# Designing a minibinder against RraB

A tryptophan flanked by glycines marks one strand of RraB, the ribonuclease E inhibitor from Lacisediminihabitans sp. That strand runs through the site studied here, between a helix on one side and the face of a sheet on the other. All structures and binding effects below are computed, and none is measured.

The target sequence, possibly one domain of the protein: MADRGKSLEQLLSLSAEQLDQRLGMDDNLSAVREVEHFSYFARRKNADQARESLAAQGFHVEIGRRGLKTILIARRDEDVLPATVEATVRAVFAIVTNTRGDYDGWGGTVEIA

The starting 63-residue minibinder: MKKLWLGFAVSLERAIEIAEELAPDSSYELFPFEKNGKYFVMIEDEDGNQYIFRITKEDYEKL

The two are predicted to dock like this:
């Protein structure tokens, strides 16, 4: 009866893997692009709490519904250099976990030039 | 220009939900592929925007 949430270590490992994939696609990791971070919550109240903390970190947050769960999308203009990604993933994971959410992952456009 | 977006999600179901949030009011085609021993799905919306998600082998085999 394991939860479907990822551990921080799994998220960091998948993030590093994504950065390798981006390099193989000629993504300029230092380019600033809008990055989206996805989280799920059982209760809207917890997502609202996460939104406050995320907004304090400069994210624009959208909250929606997906079936019986609440989805939260945190958007911010970010580079995807390895150090930036690690710091951001750690920060988002902490906020989402502290508000009883599951941080699912992140993505953004590929920026070649 | 059509968007190429790259990410990951906890499951195929979540990847589809994320694509629906990123490109609402569209229909989608799913194109599984394997690269360097890893498994992916490309979800393409009606406008040709492509959202590539890292997925598990288990989810890949369902496609």
């Amino acid at each position: 009866m394991a939860d479907r949430g990822k551990s921080l270590e799994q998220l960091l490992s998948l993030s590093a893997e994504q950065l390798d994939q981006r390099l193989g696609m000629d993504d300029n990791l230092s380019a600033v692009r809008e990055v989206e971070h996805f989280s799920y919550f059982a209760r809207r109240k917890n997502a609202d709490q996460a939104r406050e903390s995320l907004a304090a970190q400069g994210f624009h947050v959208e909250i929606g519904r997906r079936g019986l769960k609440t989805i939260l999308i945190a958007r911010r203009d970010e580079d995807v250099l390895p150090a930036t990604v690690e710091a951001t993933v750690r920060a988002v994971f902490a906020i989402v976990t502290n508000t009883r959410g599951d941080y699912d992952g992140w993505g953004g456009t590929v920026e070649i030039a | 220009m059509k968007k190429l977006w790259l990410g990951f999600a906890v499951s195929l179901e979540r990847a589809i939900e994320i694509a629906e949030e990123l490109a609402p009011d569209s229909s989608y085609e799913l194109f599984p592929f394997e690269k360097n021993g890893k498994y992916f799905v490309m979800i393409e919306d009606e406008d040709g925007n492509q959202y590539i998600f890292r997925i598990t082998k288990e989810d890949y085999e369902k496609l």

The binder lays its first strand alongside the target's tryptophan-bearing strand and rests its first helix on the sheet. Each variant mutates the binder and is compared with the running best, initially the starting design.

1. Binder Phe8, in the first strand, nestles among target Leu11, Leu14, Gly105 and Trp106, while binder Glu20, in the helix, forms a salt bridge with target Arg66. Is the predicted effect of phenylalanine 8 to tyrosine with glutamate 20 to tyrosine positive, negative, or null? Strongly negative. Tyr8 touches only target Lys6 and Leu14, suggesting that its hydroxyl does not suit the greasy pocket. Target Arg66 also loses its salt bridges to binder positions 20 and 21.

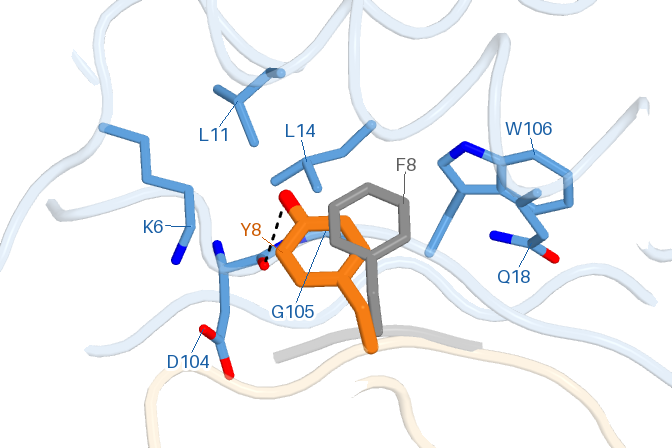
Phenylalanine 8 to tyrosine near target Leu11, Leu14 and Trp106, with the old side chain gray, the new one orange and target residues blue. In every panel, a dashed line is a polar contact in that particular model; a bond that most other predictions lack is treated as absent in the text.

2. Binder Leu4, in the first strand, touches target Met25 and Val110, and binder Val10, in the following loop, touches target Lys6 and Asp104. Would one anticipate weaker predicted binding from leucine 4 to tyrosine with valine 10 to lysine? No, comparable binding is predicted. Tyr4 loses Met25, Lys10 gains a salt bridge to target Asp102, and both keep their backbone hydrogen bonds. The backbone may matter more than the side chain at these positions.

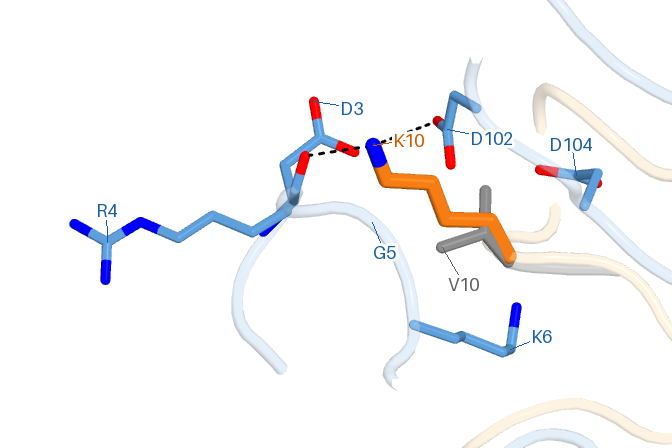
Valine 10 to lysine near target Lys6, Asp102 and Asp104.

3. Binder Phe8 occupies the pocket by target Trp106, and binder Leu22, in the helix, leans on target Glu36 and Phe38. With phenylalanine 8 to isoleucine and leucine 22 to glycine, would you expect a stronger or weaker binder? Weaker. Ile8 keeps the pocket contacts and adds a backbone hydrogen bond to Trp106, but Gly22 makes no lasting contact, and binder Glu17 loses its hydrogen bond to target Tyr40. Glycine may both remove packing and loosen the helix.

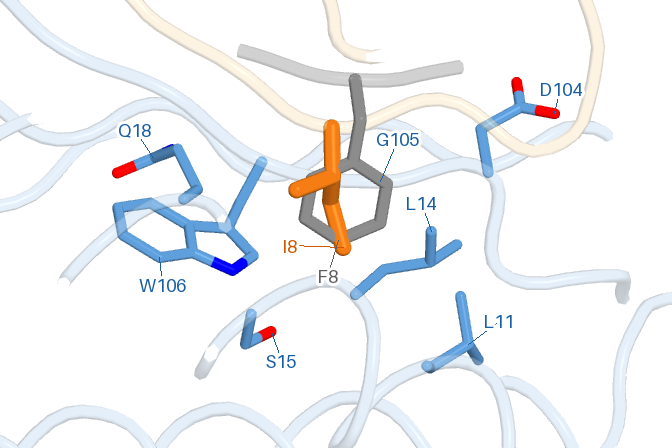
Phenylalanine 8 to isoleucine near target Leu11, Leu14, Ser15 and Trp106.

4. Binder Trp5, in the first strand, covers target Phe38, Gly107 and Gly108 and hydrogen-bonds to target Glu36. Binder Glu17, in the helix, contacts target Tyr40 and Arg66. Does tryptophan 5 to phenylalanine with glutamate 17 to aspartate enhance predicted affinity? No, it is greatly diminished. Asp17 keeps its partners, whereas Phe5 loses the bond to Glu36. The likelier cause is losing the indole, whose broad ring covers the glycines while donating a hydrogen bond.

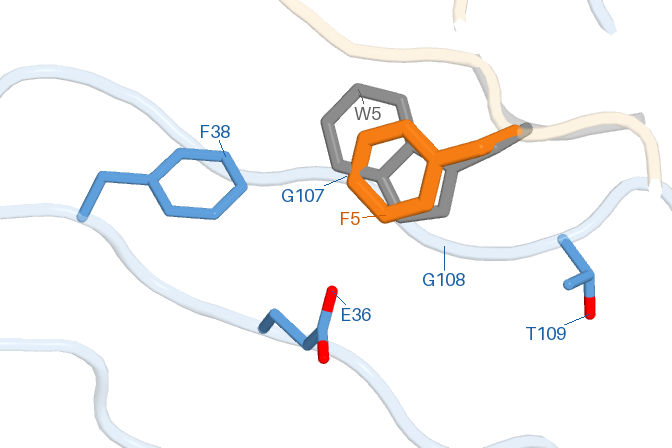
Tryptophan 5 to phenylalanine near target Glu36, Phe38, Gly107 and Gly108.

5. Binder Val10 sits against target Lys6 and Asp104, and binder Ile18, in the helix, rests on target Phe38. Is the modelled effect of valine 10 to isoleucine with isoleucine 18 to leucine positive, negative, or null? Negative, by a wide margin. Both residues keep their partners, so their own contacts do not explain it. Binder Glu17 and Leu22 lose target Tyr40 and Glu36 respectively, hinting that the helix shifts.

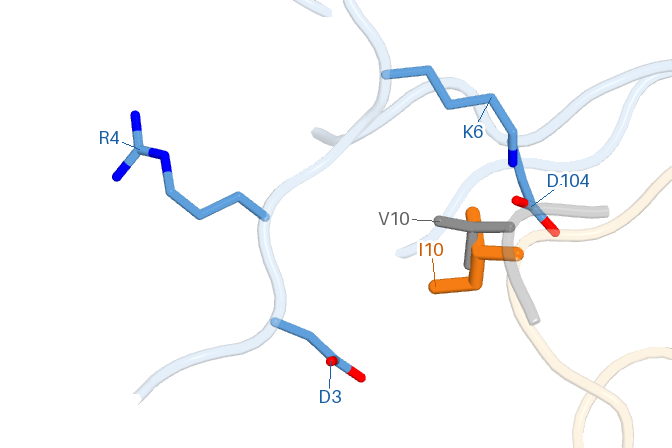
Valine 10 to isoleucine near target Lys6 and Asp104.

6. Binder Leu4 touches target Met25 and Val110, while binder Ile52, in the fourth strand, only grazes target Gln21 and Met25. Is the variant combining leucine 4 to isoleucine with isoleucine 52 to methionine predicted to bind less well than the running best? No, similar binding is predicted. Ile4 keeps Val110 and gives up Met25, which Met52 now reaches. One hydrophobic contact seems to replace another.

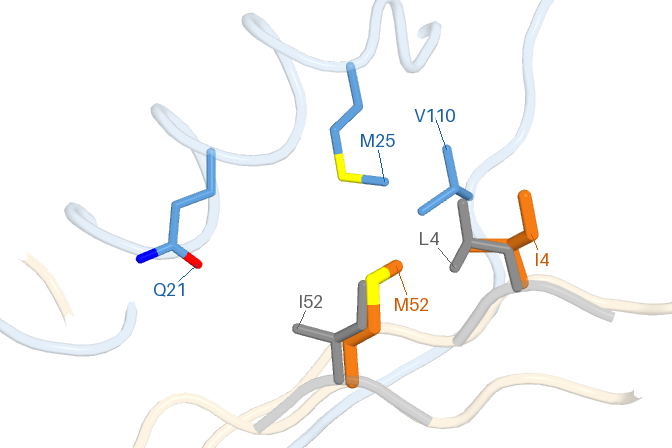
Leucine 4 to isoleucine and isoleucine 52 to methionine near target Gln21, Met25 and Val110.

7. Binder Leu6, in the first strand, fits against target Gln18, Gln21 and Arg22, with its backbone bonded to target Arg22 and Gly108. Binder Leu22 touches target Glu36 and Phe38. Would leucine 6 to tyrosine with leucine 22 to tyrosine give a stronger or weaker predicted binder? Much weaker. No reliable bound arrangement emerges, so the new contacts are unknown. Crowding by one or both rings is plausible.

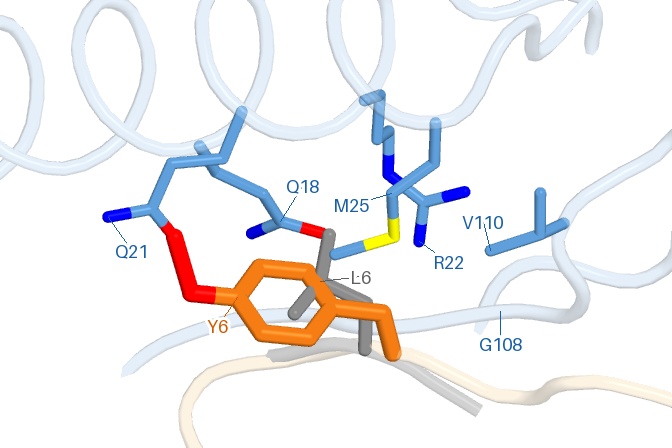
Leucine 6 to tyrosine near target Gln18, Gln21, Arg22 and Gly108.

8. Binder Leu4 contacts target Met25 and Val110, and binder Arg54, in the fourth strand, forms a salt bridge with target Glu17. Does leucine 4 to isoleucine with arginine 54 to glutamine enhance computed affinity? Yes, and this variant becomes the running best. Ile4 keeps Val110, and Gln54 hydrogen-bonds to the target's Glu17. Ile4 also appears in the neutral variant 6, which hints at Gln54 without isolating it. An exposed salt bridge may be worth little here.

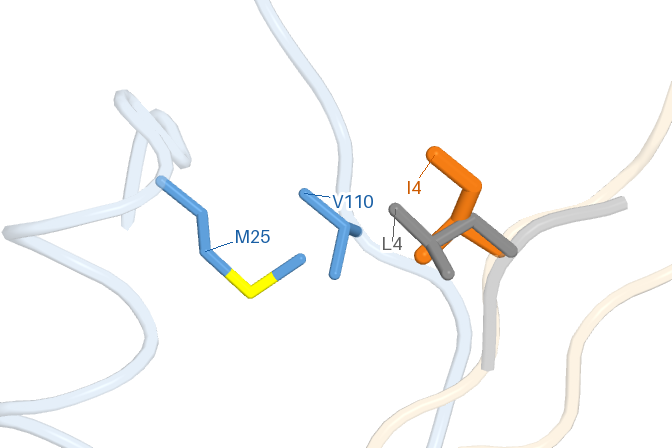
Leucine 4 to isoleucine near target Met25 and Val110.

9. Binder Val10 touches target Lys6, and binder Phe40, in the third strand, lies against target Gln21. Is the predicted effect of valine 10 to glutamate with phenylalanine 40 to serine positive, negative, or null? Negative. Glu10 pairs with Lys6 but approaches the like charge of target Asp104, and Ser40 scarcely reaches Gln21. Repulsion and lost packing could each outweigh the new salt bridge.

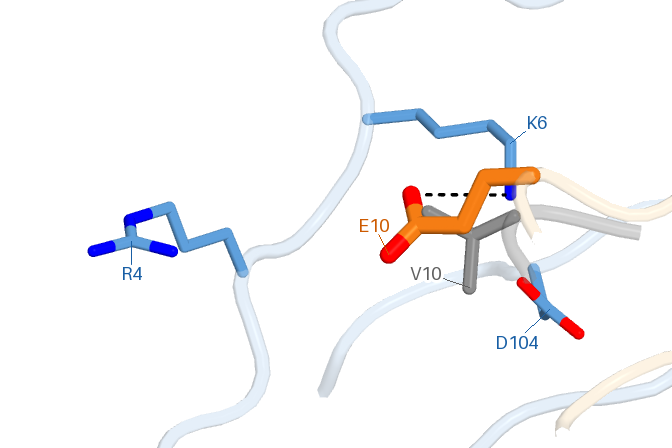
Valine 10 to glutamate near target Arg4, Lys6 and Asp104.

10. Binder Trp5 covers the target's glycines and Phe38 while bonding to its Glu36, and binder Leu6 meets target Gln18, Gln21 and Arg22. Is weaker binding expected from tryptophan 5 to tyrosine with leucine 6 to valine? Yes, it is predicted to be far weaker. Val6 keeps its backbone bonds and reaches target Met25 and Val110. Tyr5 still bonds to Glu36 but loses Phe38, and several contacts of the binder's helix disappear. A hydrogen bond apparently cannot make up for the indole's shape.

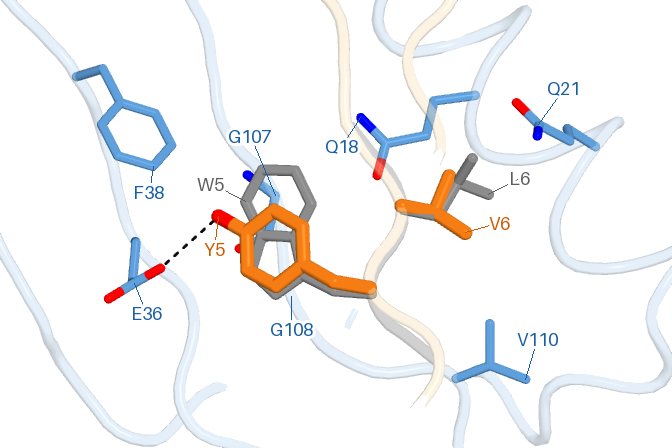
Leucine 6 to valine and tryptophan 5 to tyrosine near target Gln18, Glu36, Phe38 and Gly108.

11. Binder Lys3, in the first strand, touches target Thr109, and binder Glu20 pairs with target Arg66. After lysine 3 to asparagine and glutamate 20 to isoleucine, would you expect a stronger or weaker binder? Weaker. Asn3 keeps Thr109, but Ile20 only brushes Arg66. The lost salt bridge is the more apparent cost, echoing variant 1.

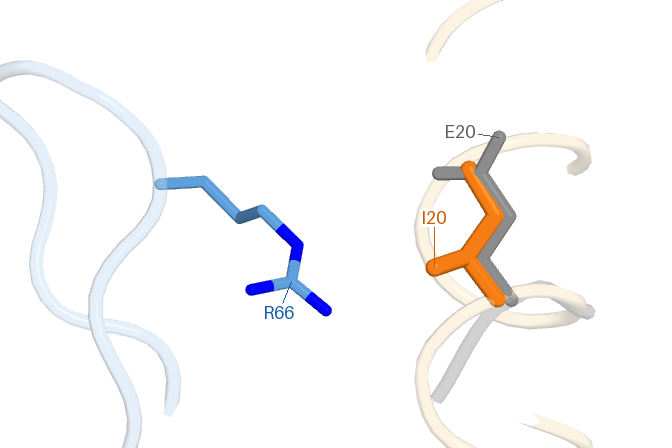
Glutamate 20 to isoleucine near target Arg66.

12. Binder Glu21, in the helix, lies over target Ile71 and Ile73 and pairs with target Arg66, while binder Leu22 touches target Glu36 and Phe38. Does glutamate 21 to alanine with leucine 22 to tyrosine enhance predicted affinity? No, it falls sharply. Ala21 hardly reaches Ile73, and Tyr22 hydrogen-bonds to Glu36 but leaves Phe38. Uncovering the target's isoleucines is probably costly, though Tyr22 may share the blame.

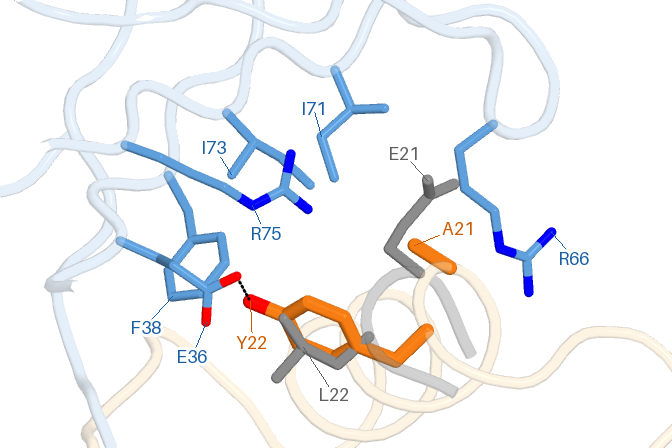
Leucine 22 to tyrosine and glutamate 21 to alanine near target Glu36, Phe38, Arg66, Ile71 and Ile73.

13. Binder Glu17 hydrogen-bonds to target Tyr40 and touches target Arg66, while binder Phe33, in the second strand, skims target Gln21. Is the computed effect of glutamate 17 to glutamine with phenylalanine 33 to methionine positive, negative, or null? About null. Gln17 keeps both partners, and Met33 has no persistent contact. Hydrogen bonding seems to matter more than charge at position 17.

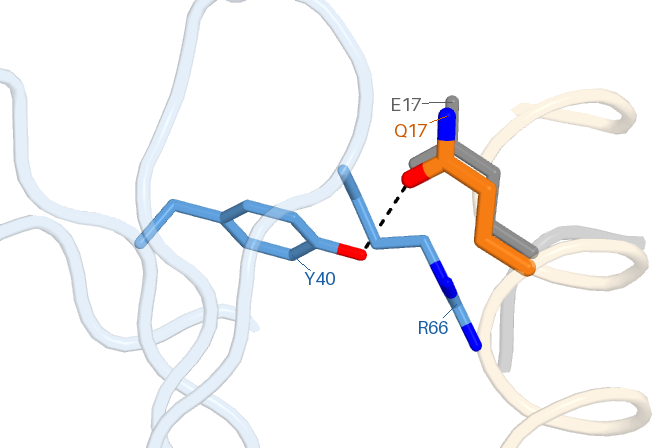
Glutamate 17 to glutamine near target Tyr40 and Arg66.

14. Binder Leu6 meets target Gln18, Gln21 and Arg22. Binder Arg14, in the helix, touches target Tyr40 and pairs with target Asp104, but lies near the like charge of target Lys69. Would one anticipate weaker predicted binding from leucine 6 to valine with arginine 14 to histidine? No, better binding is predicted, and this becomes the running best. Val6 reaches target Met25 and Val110, while His14 keeps Tyr40 and hydrogen-bonds to Asp104. Valine suits a strand, and histidine plausibly eases the repulsion. Val6's presence here also points to Tyr5 as the liability in variant 10.

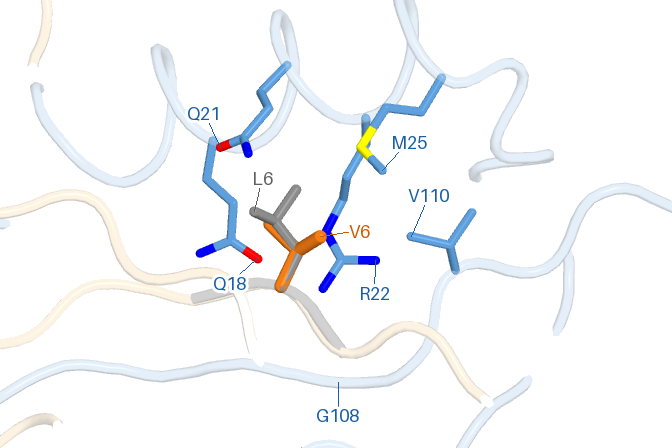
Leucine 6 to valine near target Gln18, Arg22, Met25 and Val110.

15. Binder Phe8 fills the pocket lined by target Leu11, Leu14 and Trp106, and binder His14 contacts target Tyr40 and Asp104. Would phenylalanine 8 to leucine with histidine 14 to serine make a stronger or weaker predicted binder? Weaker. Leu8 gains a backbone bond to Trp106 but loses Leu11, and Ser14 bonds to Asp104 but loses Tyr40. Both smaller side chains probably leave space unfilled.

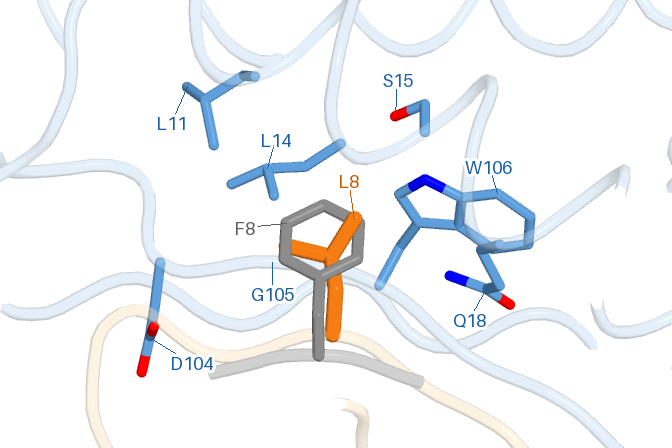
Phenylalanine 8 to leucine near target Leu11, Leu14, Ser15 and Trp106.

16. Binder Val10 touches target Lys6 and Asp104. Binder Glu21 covers target Ile71 and Ile73 and pairs with target Arg66, but sits close to target Glu62. Does valine 10 to glycine with glutamate 21 to methionine enhance modelled affinity? Yes, and this is the new running best. Gly10 keeps the backbone bond to Asp104, and Met21 lies against Glu62 and both isoleucines. Binder Phe8 gains a backbone bond to target Trp106, and binder Glu13 and Glu17 pair with target Lys69. Methionine likely covers the greasy patch without repulsion, while glycine may let the loop settle.

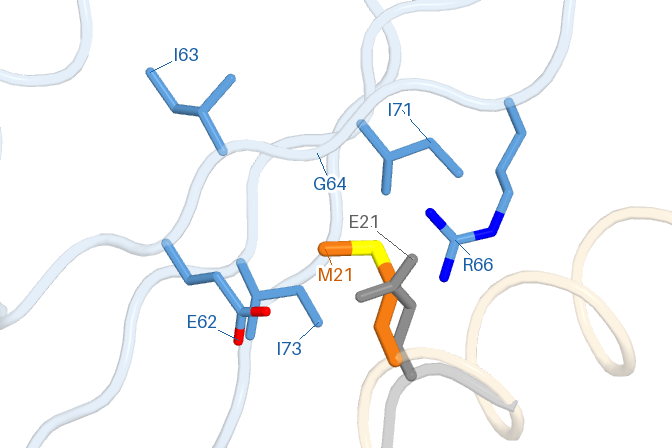
Glutamate 21 to methionine near target Glu62, Arg66, Ile71 and Ile73.

17. Binder Phe8 holds its pocket and a backbone bond to target Trp106, and binder Gly10 bonds to target Asp104. Is the predicted effect of phenylalanine 8 to tyrosine with glycine 10 to isoleucine positive, negative, or null? Heavily negative. Tyr8 again touches only target Lys6 and Leu14, and both backbone bonds disappear. The repeat of variant 1 suggests that the pocket excludes a hydroxyl, though Ile10 also features in the large loss of variant 5.

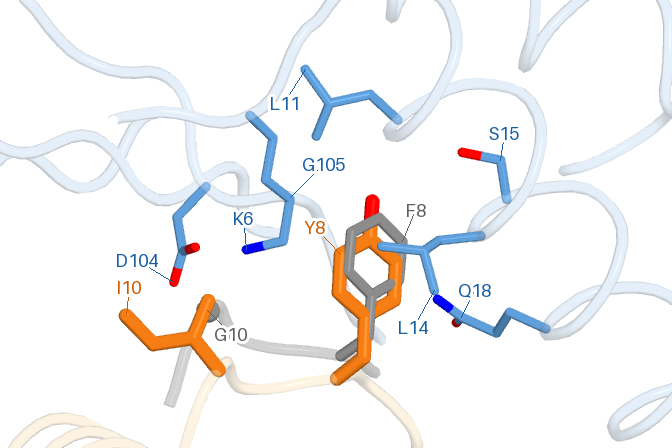
Phenylalanine 8 to tyrosine and glycine 10 to isoleucine near target Lys6, Leu11, Leu14 and Asp104.

18. Binder Glu17 contacts target Tyr40, Arg66 and Lys69, and binder Ile18 rests on target Phe38. Is the variant combining glutamate 17 to phenylalanine with isoleucine 18 to leucine expected to bind less well than the running best? Yes, weaker binding is predicted. Phe17 reaches target Ile71 and Leu18 adds target Ile73, but the hydrogen bond to Tyr40 and the salt bridges to Lys69 vanish. The extra hydrophobic contact apparently fails to repay the polar losses.

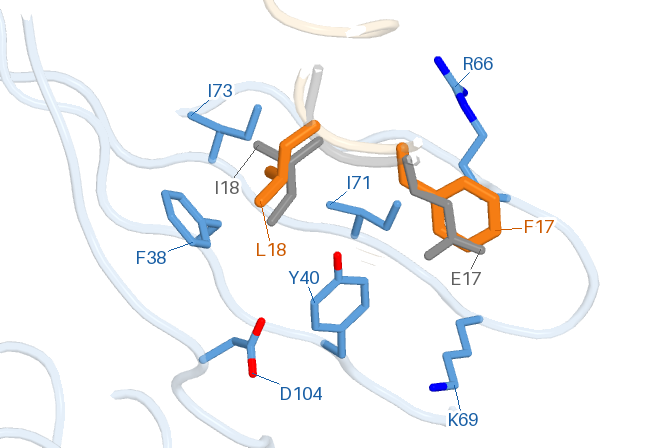
Glutamate 17 to phenylalanine and isoleucine 18 to leucine near target Phe38, Tyr40, Lys69, Ile71 and Ile73.

The best design overall is variant 16, which carries Ile4, Val6, Gly10, His14, Met21 and Gln54. It is predicted to bind far better than the start, with a confidently modelled interface.

Its sequence: MKKIWVGFAGSLEHAIEIAEMLAPDSSYELFPFEKNGKYFVMIEDEDGNQYIFQITKEDYEKL

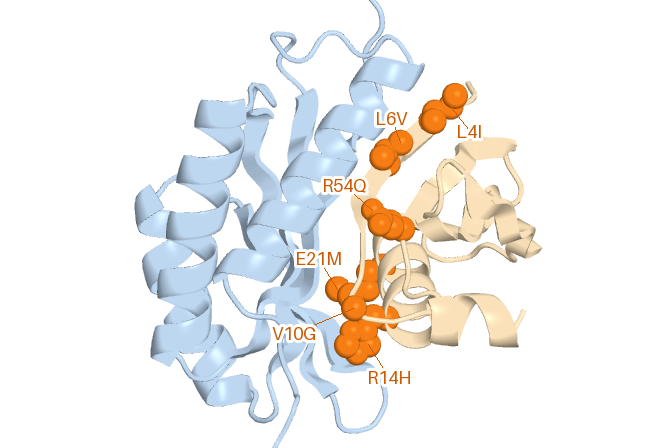
The final complex, with the target pale blue, the binder pale orange and the side chains that differ from the start as orange spheres.

What does this target want from a binder? Because the mutations come in pairs, each preference is an inference. The predictions favor a strand whose backbone bonds to target Trp106, Gly108 and Val110. It carries tryptophan at binder position 5 to cover the glycines and reach target Glu36, a compact hydrophobic residue at 6, and phenylalanine at 8 for the pocket by target Leu11 and Leu14. Position 4 is tolerant, and glycine at 10 suits the loop beside target Asp104.

Along the binder's helix, the predictions favor histidine at 14, glutamate or glutamine at 17 for target Tyr40, and glutamate at 20 for target Arg66. They favor isoleucine at 18 over target Phe38, methionine at 21 over target Ile71 and Ile73, and leucine at 22. On the binder's sheet, Phe40 and Gln54 meet the target's helix. The predictions argue against tyrosine at binder positions 5, 6, 8 or 22, isoleucine at 10, very small residues at 21 or 22, and like charges beside target Glu62, Lys69 or Asp104.